# A nanobody against a charged helical face of 6-carboxy-5,6,7,8-tetrahydropterin synthase

An arginine projects from a helix of this Spirochaetota 6-carboxy-5,6,7,8-tetrahydropterin synthase, offering both a positive charge and a long aliphatic stem on a surface rich in glutamates.

Target sequence: MHSLMVKKDFIASHYLIGGDWGNESRPHAHRYVLELVLGGRTLNRHNYLVDIVEVEEVLTSLALRFKDKLLNELPEFEGQNPSIELFSRILCSAISERIAEVRISSLSVTLWENDSAWARYDISRE

Starting nanobody: QVQLVESGGGLVQAEGSLRLSCLVSGDVQFGLLLGWYRQAPGKQREFVARIYYSGRTKYADSVRGRFTISKDNSKKTLYLQMGSLQPEDTAVYYCRLFDSRSYWGQGTQVTVSS

Structure prediction before any mutation:
């Protein structure tokens, strides 16, 4: 199994709803770090799993989608707390839709909201 | 309401040219990632071309060198310039935009006669 990791960071804001979260109930910013791991069993004729430039372009488009936004206001999160658990799933699904390379049999998104906390979502294409 | 409206399709003889347009309207961030797909009768929809935020492009092998994708951010319009057309290019052509989700146009018919 071959693996490739690409990462991207961006800053976005959110607040928590449905409880008394103190300061978390007001908009606040996080520096999110997205780590994408792509897996596959074979390489192409140039010994690549996937064109890494295309992967970087996909991550850039998603980073620009969320950069400097209040996540609660985006349609992806409407009515839900923008937890890193939910956000990692949204990102993994969005990346899977944008990367059609059949050689890719697995995708894993790890999303950090700070230096100590992450959530991960995995998609298998097998 | 997000709408993608293709135009510029039609009947053309082999070796001819067409220019497809896709006008995007509604509350969507244009220019991040867009593409063209096509579906011939009895076949699955297939990738044709894609343009990224940076302006970098990607093409299916079957159209590389003959087709050119471009965009005009100010007009919220995606283009596909199609040259050296062959009968196998006959299909319904769809534009696709990626934003909060992916959006598809209704399609425009391209028919290439021999």
């Amino acid at each position: 199994m071959h693996s490739l990791m690409v990462k991207k960071d961006f800053i976005a804001s959110h607040y928590l709803i449905g409880g008394d979260w103190g300061n978390e109930s007001r908009p606040h910013a996080h520096r999110y770090v997205l780590e994408l791991v792509l897996g596959g069993r074979t390489l192409n004729r140039h010994n690549y799993l996937v064109d890494i430039v295309e992967v970087e372009e996909v991550l850039t488009s998603l980073a620009l989608r969320f950069k400097d936004k209040l996540l609660n206001e985006l349609p992806e999160f409407e009515g839900q707390n923008p937890s890193i658990e939910l956000f990692s799933r949204i990102l993994c699904s969005a990346i899977s839709e944008r990367i059609a390379e059949v050689r890719i049999s697995s995708l894993s998104v790890t999303l950090w909201e700070n230096d100590s906390a992450w959530a991960r979502y995995d998609i298998s294409r097998e | 309401q997000v709408q993608l409206v293709e135009s510029g399709g039609g009947l053309v003889q082999a070796e001819g040219s067409l220019r497809l347009s896709c006008l995007v309207s509604g509350d969507v961030q244009f220019g991040l990632l867009l593409g063209w797909y096509r579906q011939a009768p009895g076949k699955q929809r297939e990738f044709v071309a894609r343009i990224y935020y940076s302006g970098r492009t990607k093409y299916a092998d079957s159209v590389r060198g003959r087709f050119t994708i471009s965009k005009d951010n100010s007009k919220k319009t995606l283009y596909l310039q199609m040259g050296s057309l062959q009968p196998e290019d006959t299909a319904v052509y769809y534009c696709r935009l990626f934003d909060s989700r992916s959006y598809w146009g209704q399609g425009t018919q391209v028919t290439v006669s021999s």

All structures and binding effects here are computed, not measured. Numbering runs sequentially along each chain, without an antibody scheme. Each round alters the incumbent, the best nanobody so far.

## Round 1: Arg56Leu + Phe98Trp + Asp99Glu

Arg56 in CDR2 lies against target Val53 and Glu57. In CDR3, Phe98 covers target Glu97 and Arg98, while Asp99 pairs with target Arg65 and makes a backbone hydrogen bond to Arg98. Predicted binding suffers badly. No reliable pose emerges, so contacts cannot assign blame.

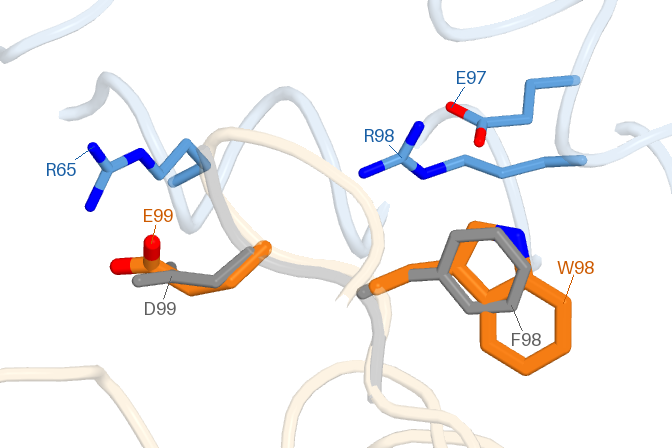
Asp99Glu + Phe98Trp laid onto the earlier pose, with old side chains gray, new ones orange, and target Arg65, Glu97 and Arg98 blue. Throughout, dashed lines are the polar contacts of just the one model drawn; the description keeps to bonds found in a majority of the models.

## Round 2: Leu33Met + Arg50Leu

Leu33 in CDR1 rests on target Arg98, whose backbone accepts a hydrogen bond from binder Arg50. Modelled affinity is raised, and this becomes the incumbent. Met33 spans target Val58 and Arg98, Leu50 makes no steady contact, and binder Arg101 gains target Pro75. Methionine's flexible reach may outweigh the lost bond, though neither substitution is isolated.

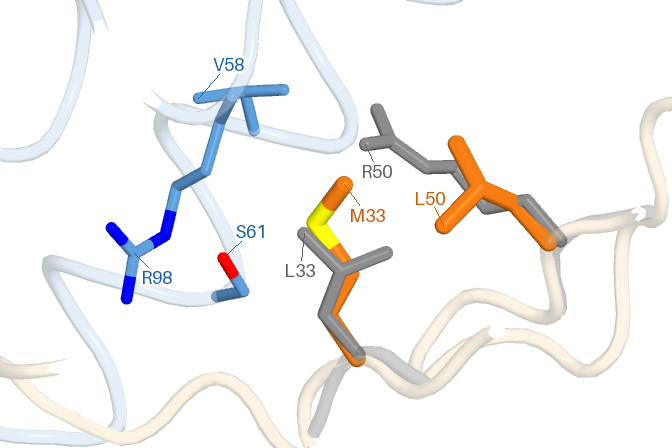
Leu33Met + Arg50Leu with target Val58, Ser61 and Arg98.

## Round 3: Leu32Ile + Tyr52Asn

Leu32 in CDR1 sits against target Leu64 and Arg65, and Tyr52 in CDR2 against target Glu57. Predicted binding seems far weaker than the incumbent's. The pose is uncertain, so poorer packing from altered branching and a missing ring is only a guess.

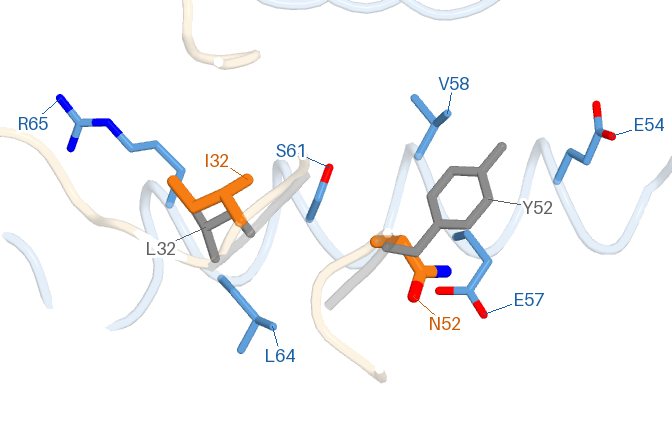
Leu32Ile + Tyr52Asn laid onto the earlier pose, near target Glu57, Leu64 and Arg65.

## Round 4: Leu32Phe + Ser54Gly

Leu32 touches target Leu64 and Arg65, while Ser54 hydrogen-bonds to target Glu57. Computed binding is judged far worse. There is no dependable pose, but glycine necessarily forfeits the hydroxyl, and phenylalanine may crowd the helix.

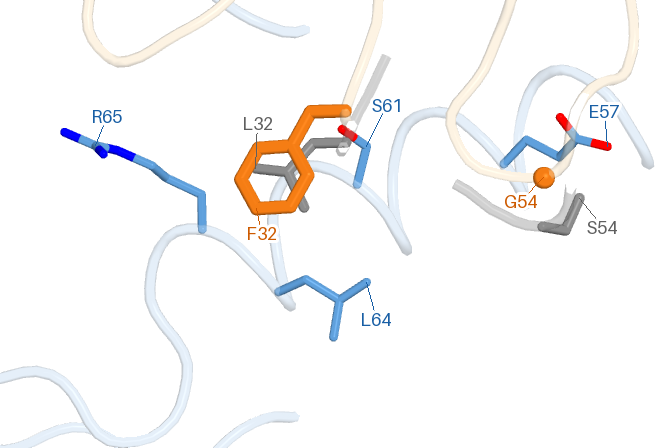
Leu32Phe + Ser54Gly with target Glu57, Leu64 and Arg65.

## Round 5: Lys58Leu + Ser100Tyr

Lys58 forms a salt bridge with target Glu54. Ser100 nestles among target Arg65, Phe66 and Glu76, hydrogen-bonding to the last. Predicted binding suffers. Leu58 still touches Glu54 but cannot pair with its charge, a likely cost. Tyr100 lies on target Pro75 and Glu76 without the hydrogen bond.

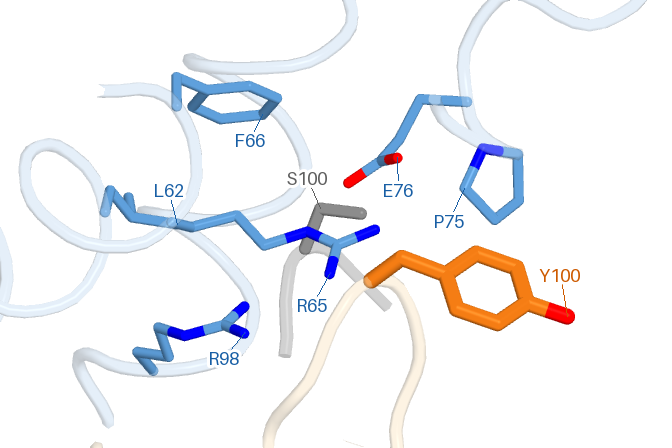
Ser100Tyr with target Arg65, Phe66, Pro75 and Glu76.

## Round 6: Met33Tyr + Ser54Tyr

Met33 contacts target Val58 and Arg98, and Ser54 bonds to target Glu57. Expected affinity is sharply lowered. The model cannot place the nanobody confidently; perhaps one or both rings are too bulky.

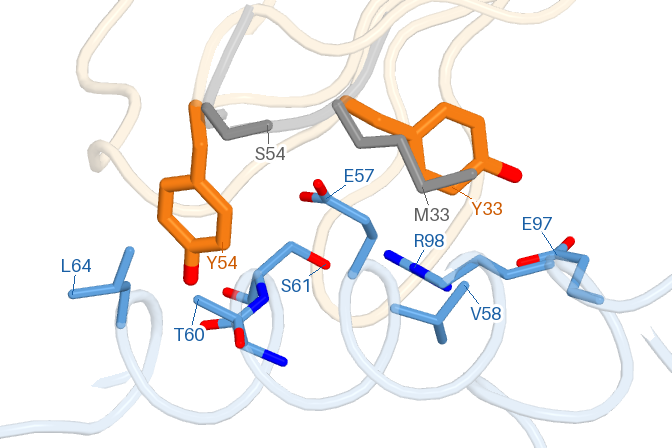
Met33Tyr + Ser54Tyr laid onto the earlier pose, near target Glu57, Val58 and Arg98.

## Round 7: Tyr52Ile + Tyr53Phe

These tyrosines lean on target Glu57 and Leu64, respectively. Modelled binding seems much weaker. Both replacements keep those partners, and Phe53 adds target Thr60 and Ser61, but binder Ser54 loses its hydrogen bond. Extra packing apparently fails to compensate for a disturbed CDR2.

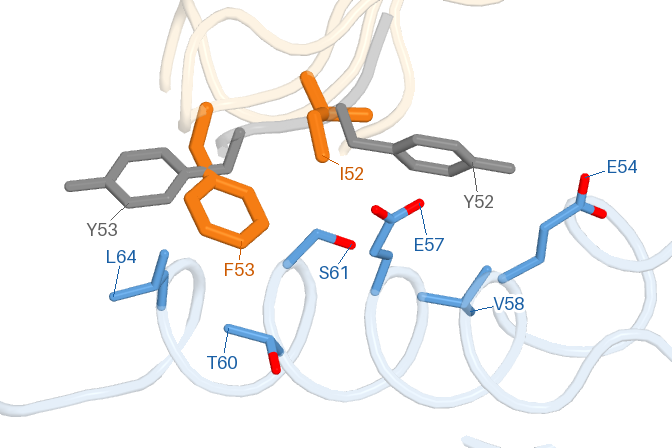
Tyr52Ile + Tyr53Phe with target Glu57, Thr60, Ser61 and Leu64.

## Round 8: Leu32Asn + Ser100Val

Leu32 covers target Leu64 and Arg65, and Ser100 hydrogen-bonds to target Glu76. Predicted binding is judged far worse. Asn32 merely grazes target Ser61, while Val100 touches Arg65 and Glu76 without the bond. A polar amide probably suits the nonpolar Leu64 patch poorly.

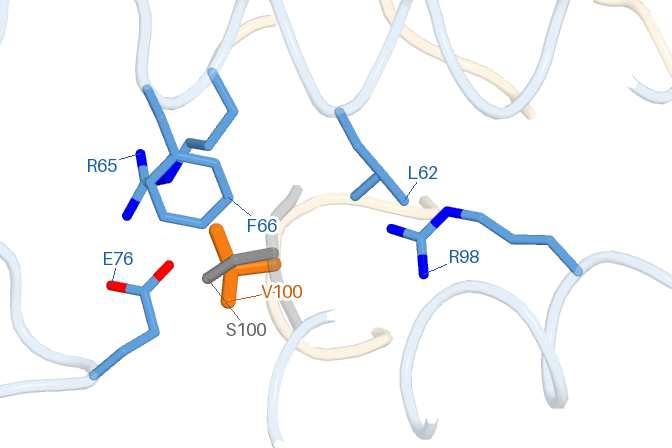
Ser100Val with target Arg65, Phe66 and Glu76.

## Round 9: Tyr53Leu + Arg96Trp

Tyr53 meets target Leu64, and Arg96 in CDR3 forms a salt bridge with target Glu97. Computed binding suffers heavily. Leu53 keeps its partner, but Trp96 lies on target Arg98 instead. Binder Asp99 loses its backbone bond and approaches the like charge of target Glu76, so poorer electrostatics are a plausible cause.

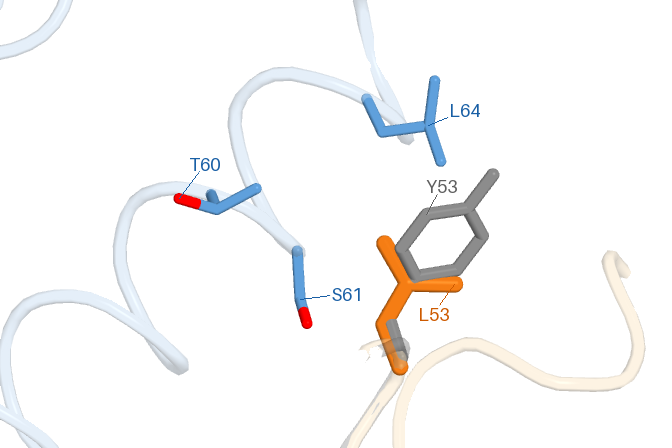
Tyr53Leu with target Thr60, Ser61 and Leu64.

## Round 10: Gln29Leu + Tyr52Phe + Ser100Tyr

Gln29 and Ser100 hydrogen-bond to target Lys69 and Glu76, respectively, and Tyr52 rests on target Glu57. Predicted affinity is lowered. Leu29 moves to target Arg65, Phe52 retains Glu57, and Tyr100 covers target Arg65, Pro75 and Glu76. Trading hydrogen bonds for packing seems not to pay here.

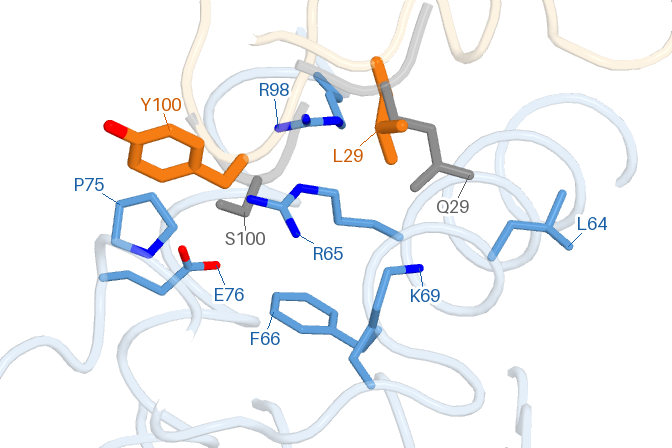
Gln29Leu + Ser100Tyr with target Arg65, Lys69, Pro75 and Glu76.

## Round 11: Asp99Glu + Ser100Tyr

Asp99 holds target Arg65 by a salt bridge and target Arg98 by a backbone hydrogen bond, while Ser100 bonds to target Glu76. Modelled binding seems stronger, and both substitutions are carried forward. Glu99 preserves the aspartate's interactions, and Tyr100 lies on target Pro75 and Glu76. Since Tyr100 also appears in weaker variants, the longer acid may help accommodate the ring.

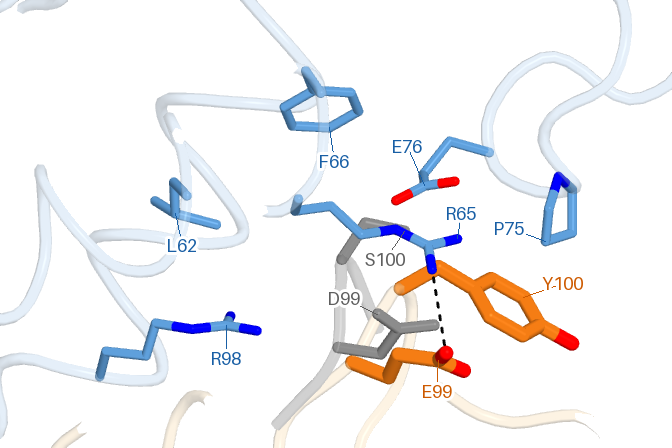
Asp99Glu + Ser100Tyr with target Arg65, Pro75, Glu76 and Arg98.

## Round 12: Gln29Asn + Tyr52Phe

Gln29 now only brushes target Leu64, Arg65 and Lys69, and Tyr52 remains on target Glu57. Computed binding is judged worse. Asn29 has no steady partner, Phe52 keeps Glu57, and binder Glu99 loses packing against Arg65. These small changes do not clearly explain the drop.

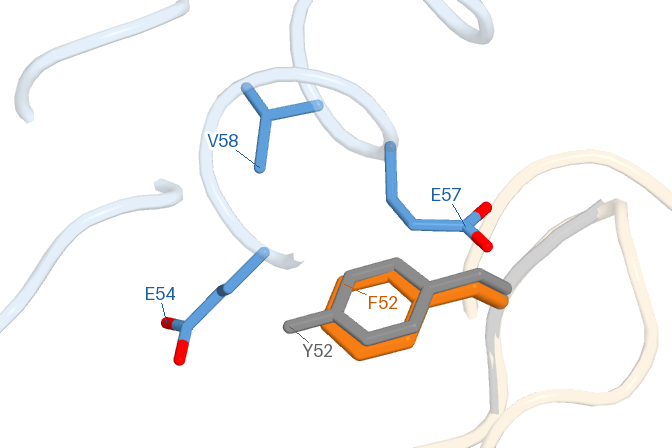
Tyr52Phe with target Glu54, Glu57 and Val58.

## Round 13: Tyr53Met + Arg56Lys

Tyr53 touches target Leu64, while Arg56 pairs with target Asp51 and lies along Val53 and Glu57. Predicted binding suffers. Met53 shifts to target Ser61, and Lys56 retains only Val53. Binder Leu32 and Met33 also lose packing, suggesting that the disturbance spreads to CDR1.

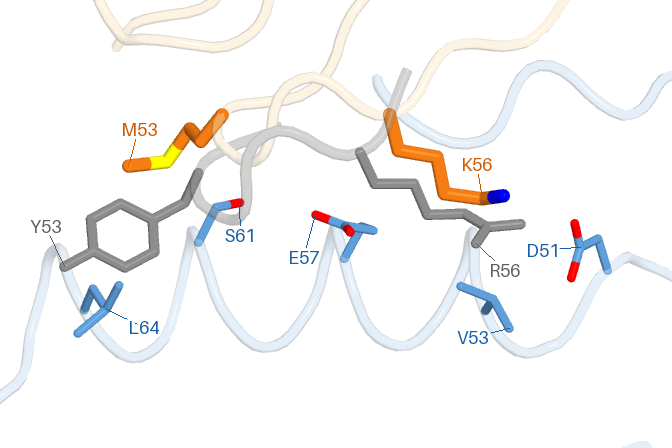
Tyr53Met + Arg56Lys with target Asp51, Val53, Ser61 and Leu64.

## Round 14: Lys58Asn + Arg96Tyr

Lys58 and Arg96 form salt bridges with target Glu54 and Glu97, respectively. Expected affinity is greatly lowered. Asn58 hardly reaches Glu54, Tyr96 just skims target Arg98, and binder Glu99 loses its backbone bond. Removing both charge pairs is the likely cost.

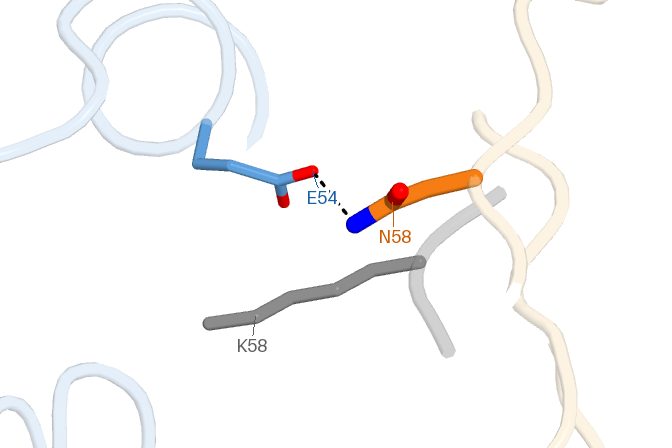
Lys58Asn with target Glu54.

## Round 15: Met33Glu + Ser54His + Tyr100Trp

Met33 contacts target Val58 and Arg98, Ser54 bonds to target Glu57, and Tyr100 covers target Pro75 and Glu76. Modelled binding seems far weaker. Glu33 gains a salt bridge to Arg98 and Trp100 a hydrogen bond to Glu76, but they leave Val58 and Pro75, and His54 makes only glancing contact. The binder's Arg96 salt bridge and Glu99 backbone bond also vanish, probably outweighing the gains.

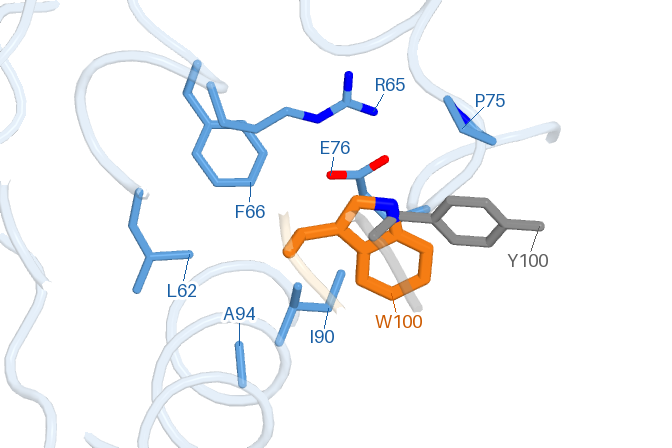
Tyr100Trp with target Arg65, Phe66, Pro75 and Glu76.

## Round 16: Gly31Ser + Leu50His + Arg56Lys

Gly31 and Leu50 have no steady partners, while Arg56 engages target Asp51, Val53 and Glu57. Predicted affinity is raised, making this the incumbent. Ser31 stays uninvolved, His50 grazes target Arg98 and Ala100, and Lys56 keeps only Glu57. Binder Lys58 and framework Phe47 now meet Ala100. That packing may explain the gain, though no single substitution can claim it.

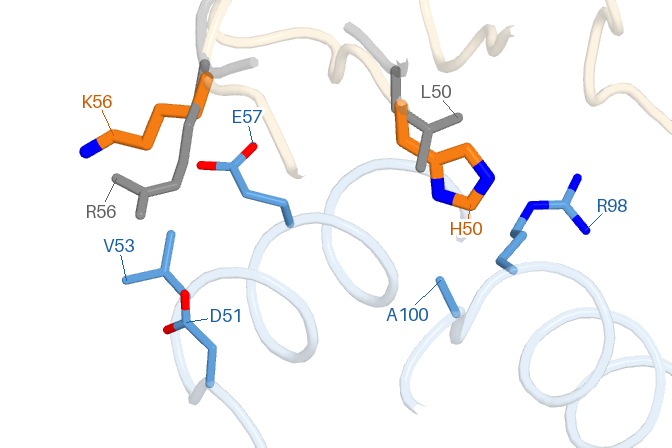
Leu50His + Arg56Lys with target Asp51, Glu57, Arg98 and Ala100.

## Round 17: His50Gln + Phe98Arg

His50 lightly touches target Arg98 and Ala100, and binder Phe98 lies against that same arginine. Computed binding is judged far worse. No trustworthy pose results, though repulsion between the two arginines is a reasonable suspicion.

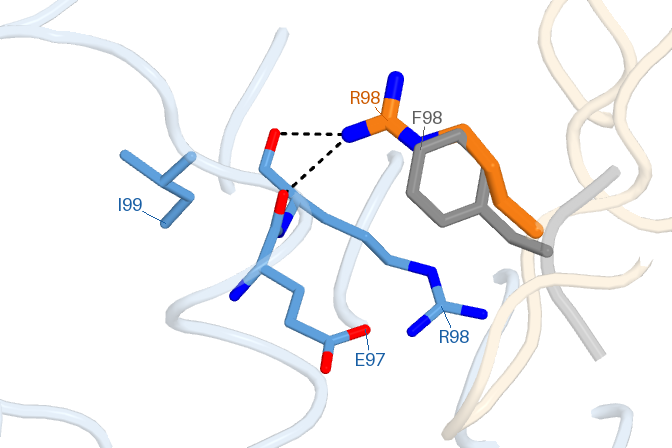
Binder Phe98Arg with target Glu97, Arg98 and Ile99.

## Round 18: Tyr52Lys + Tyr100Phe

Tyr52 rests on target Glu57, and Tyr100 on target Pro75 and Glu76. Predicted binding suffers severely. The pose is unresolved; a lysine near glutamates may be no substitute for a ring, and the hydroxyl lost from Tyr100 could also matter.

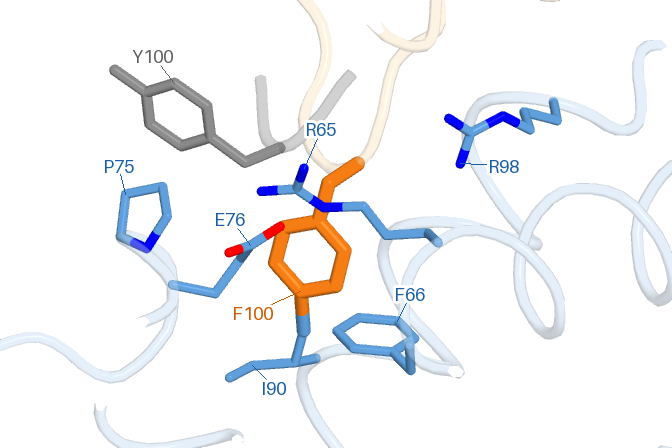
Tyr100Phe with target Arg65, Phe66, Pro75 and Glu76.

## Round 19: Tyr52His + Lys58Asn

Tyr52 contacts target Glu57, while Lys58 pairs with target Glu54 and touches Ala100. Modelled affinity is sharply lowered. Both replacements hydrogen-bond to Glu54, but the Lys58 salt bridge is gone, and binder Leu32 and Met33 lose packing. CDR2 may be gaining polar contacts at CDR1's expense.

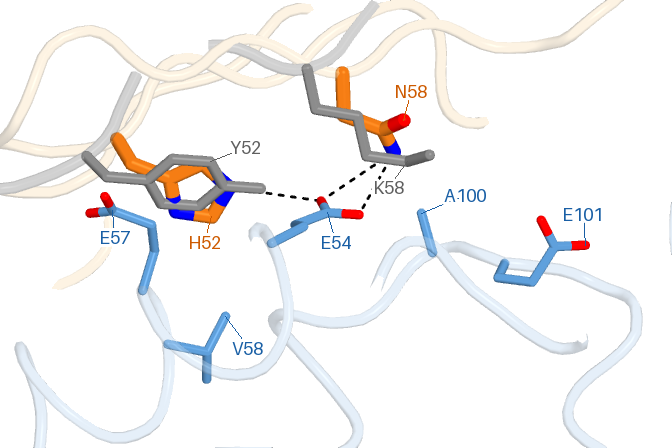
Tyr52His + Lys58Asn with target Glu54, Glu57 and Ala100.

## What this target wants

The best design is the round 16 incumbent, carrying Gly31Ser + Leu33Met + Arg50His + Arg56Lys + Asp99Glu + Ser100Tyr. Its interface is confidently modelled, and its predicted binding is far better than the starting nanobody's.

Final sequence: QVQLVESGGGLVQAEGSLRLSCLVSGDVQFSLMLGWYRQAPGKQREFVAHIYYSGKTKYADSVRGRFTISKDNSKKTLYLQMGSLQPEDTAVYYCRLFEYRSYWGQGTQVTVSS

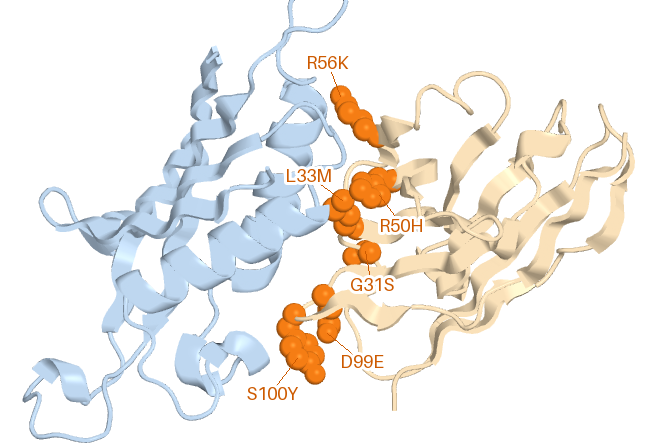
The final complex, with the target pale blue, the binder pale orange, and side chains that differ from the start as orange spheres.

The predictions favor complementary charges around a close-packed center. Binder Lys58 and Arg96 supply positive partners for target Glu54 and Glu97, while the small hydroxyl side chains of Ser54 and Ser102 bond to target Glu57 and Glu97. Nonpolar and aromatic groups do the packing: binder Leu32 and Tyr53 on target Leu64, Tyr52 on target Glu57, Met33 on target Val58, and both Met33 and Phe98 on target Arg98. Binder Glu99, with its backbone bond to that arginine, is favored together with Tyr100 over target Pro75 and Glu76. Binder positions 50 and 56 are more accommodating.

The predictions disfavor removing the charge at binder positions 58 or 96, reshaping Leu32, replacing Ser54, Tyr52 or Tyr53, and putting a charge or a larger ring at binder positions 33 or 98. Because substitutions always come in groups here, these preferences are inferred from combinations. New contacts repeatedly fail to improve predicted binding when established ones are lost elsewhere.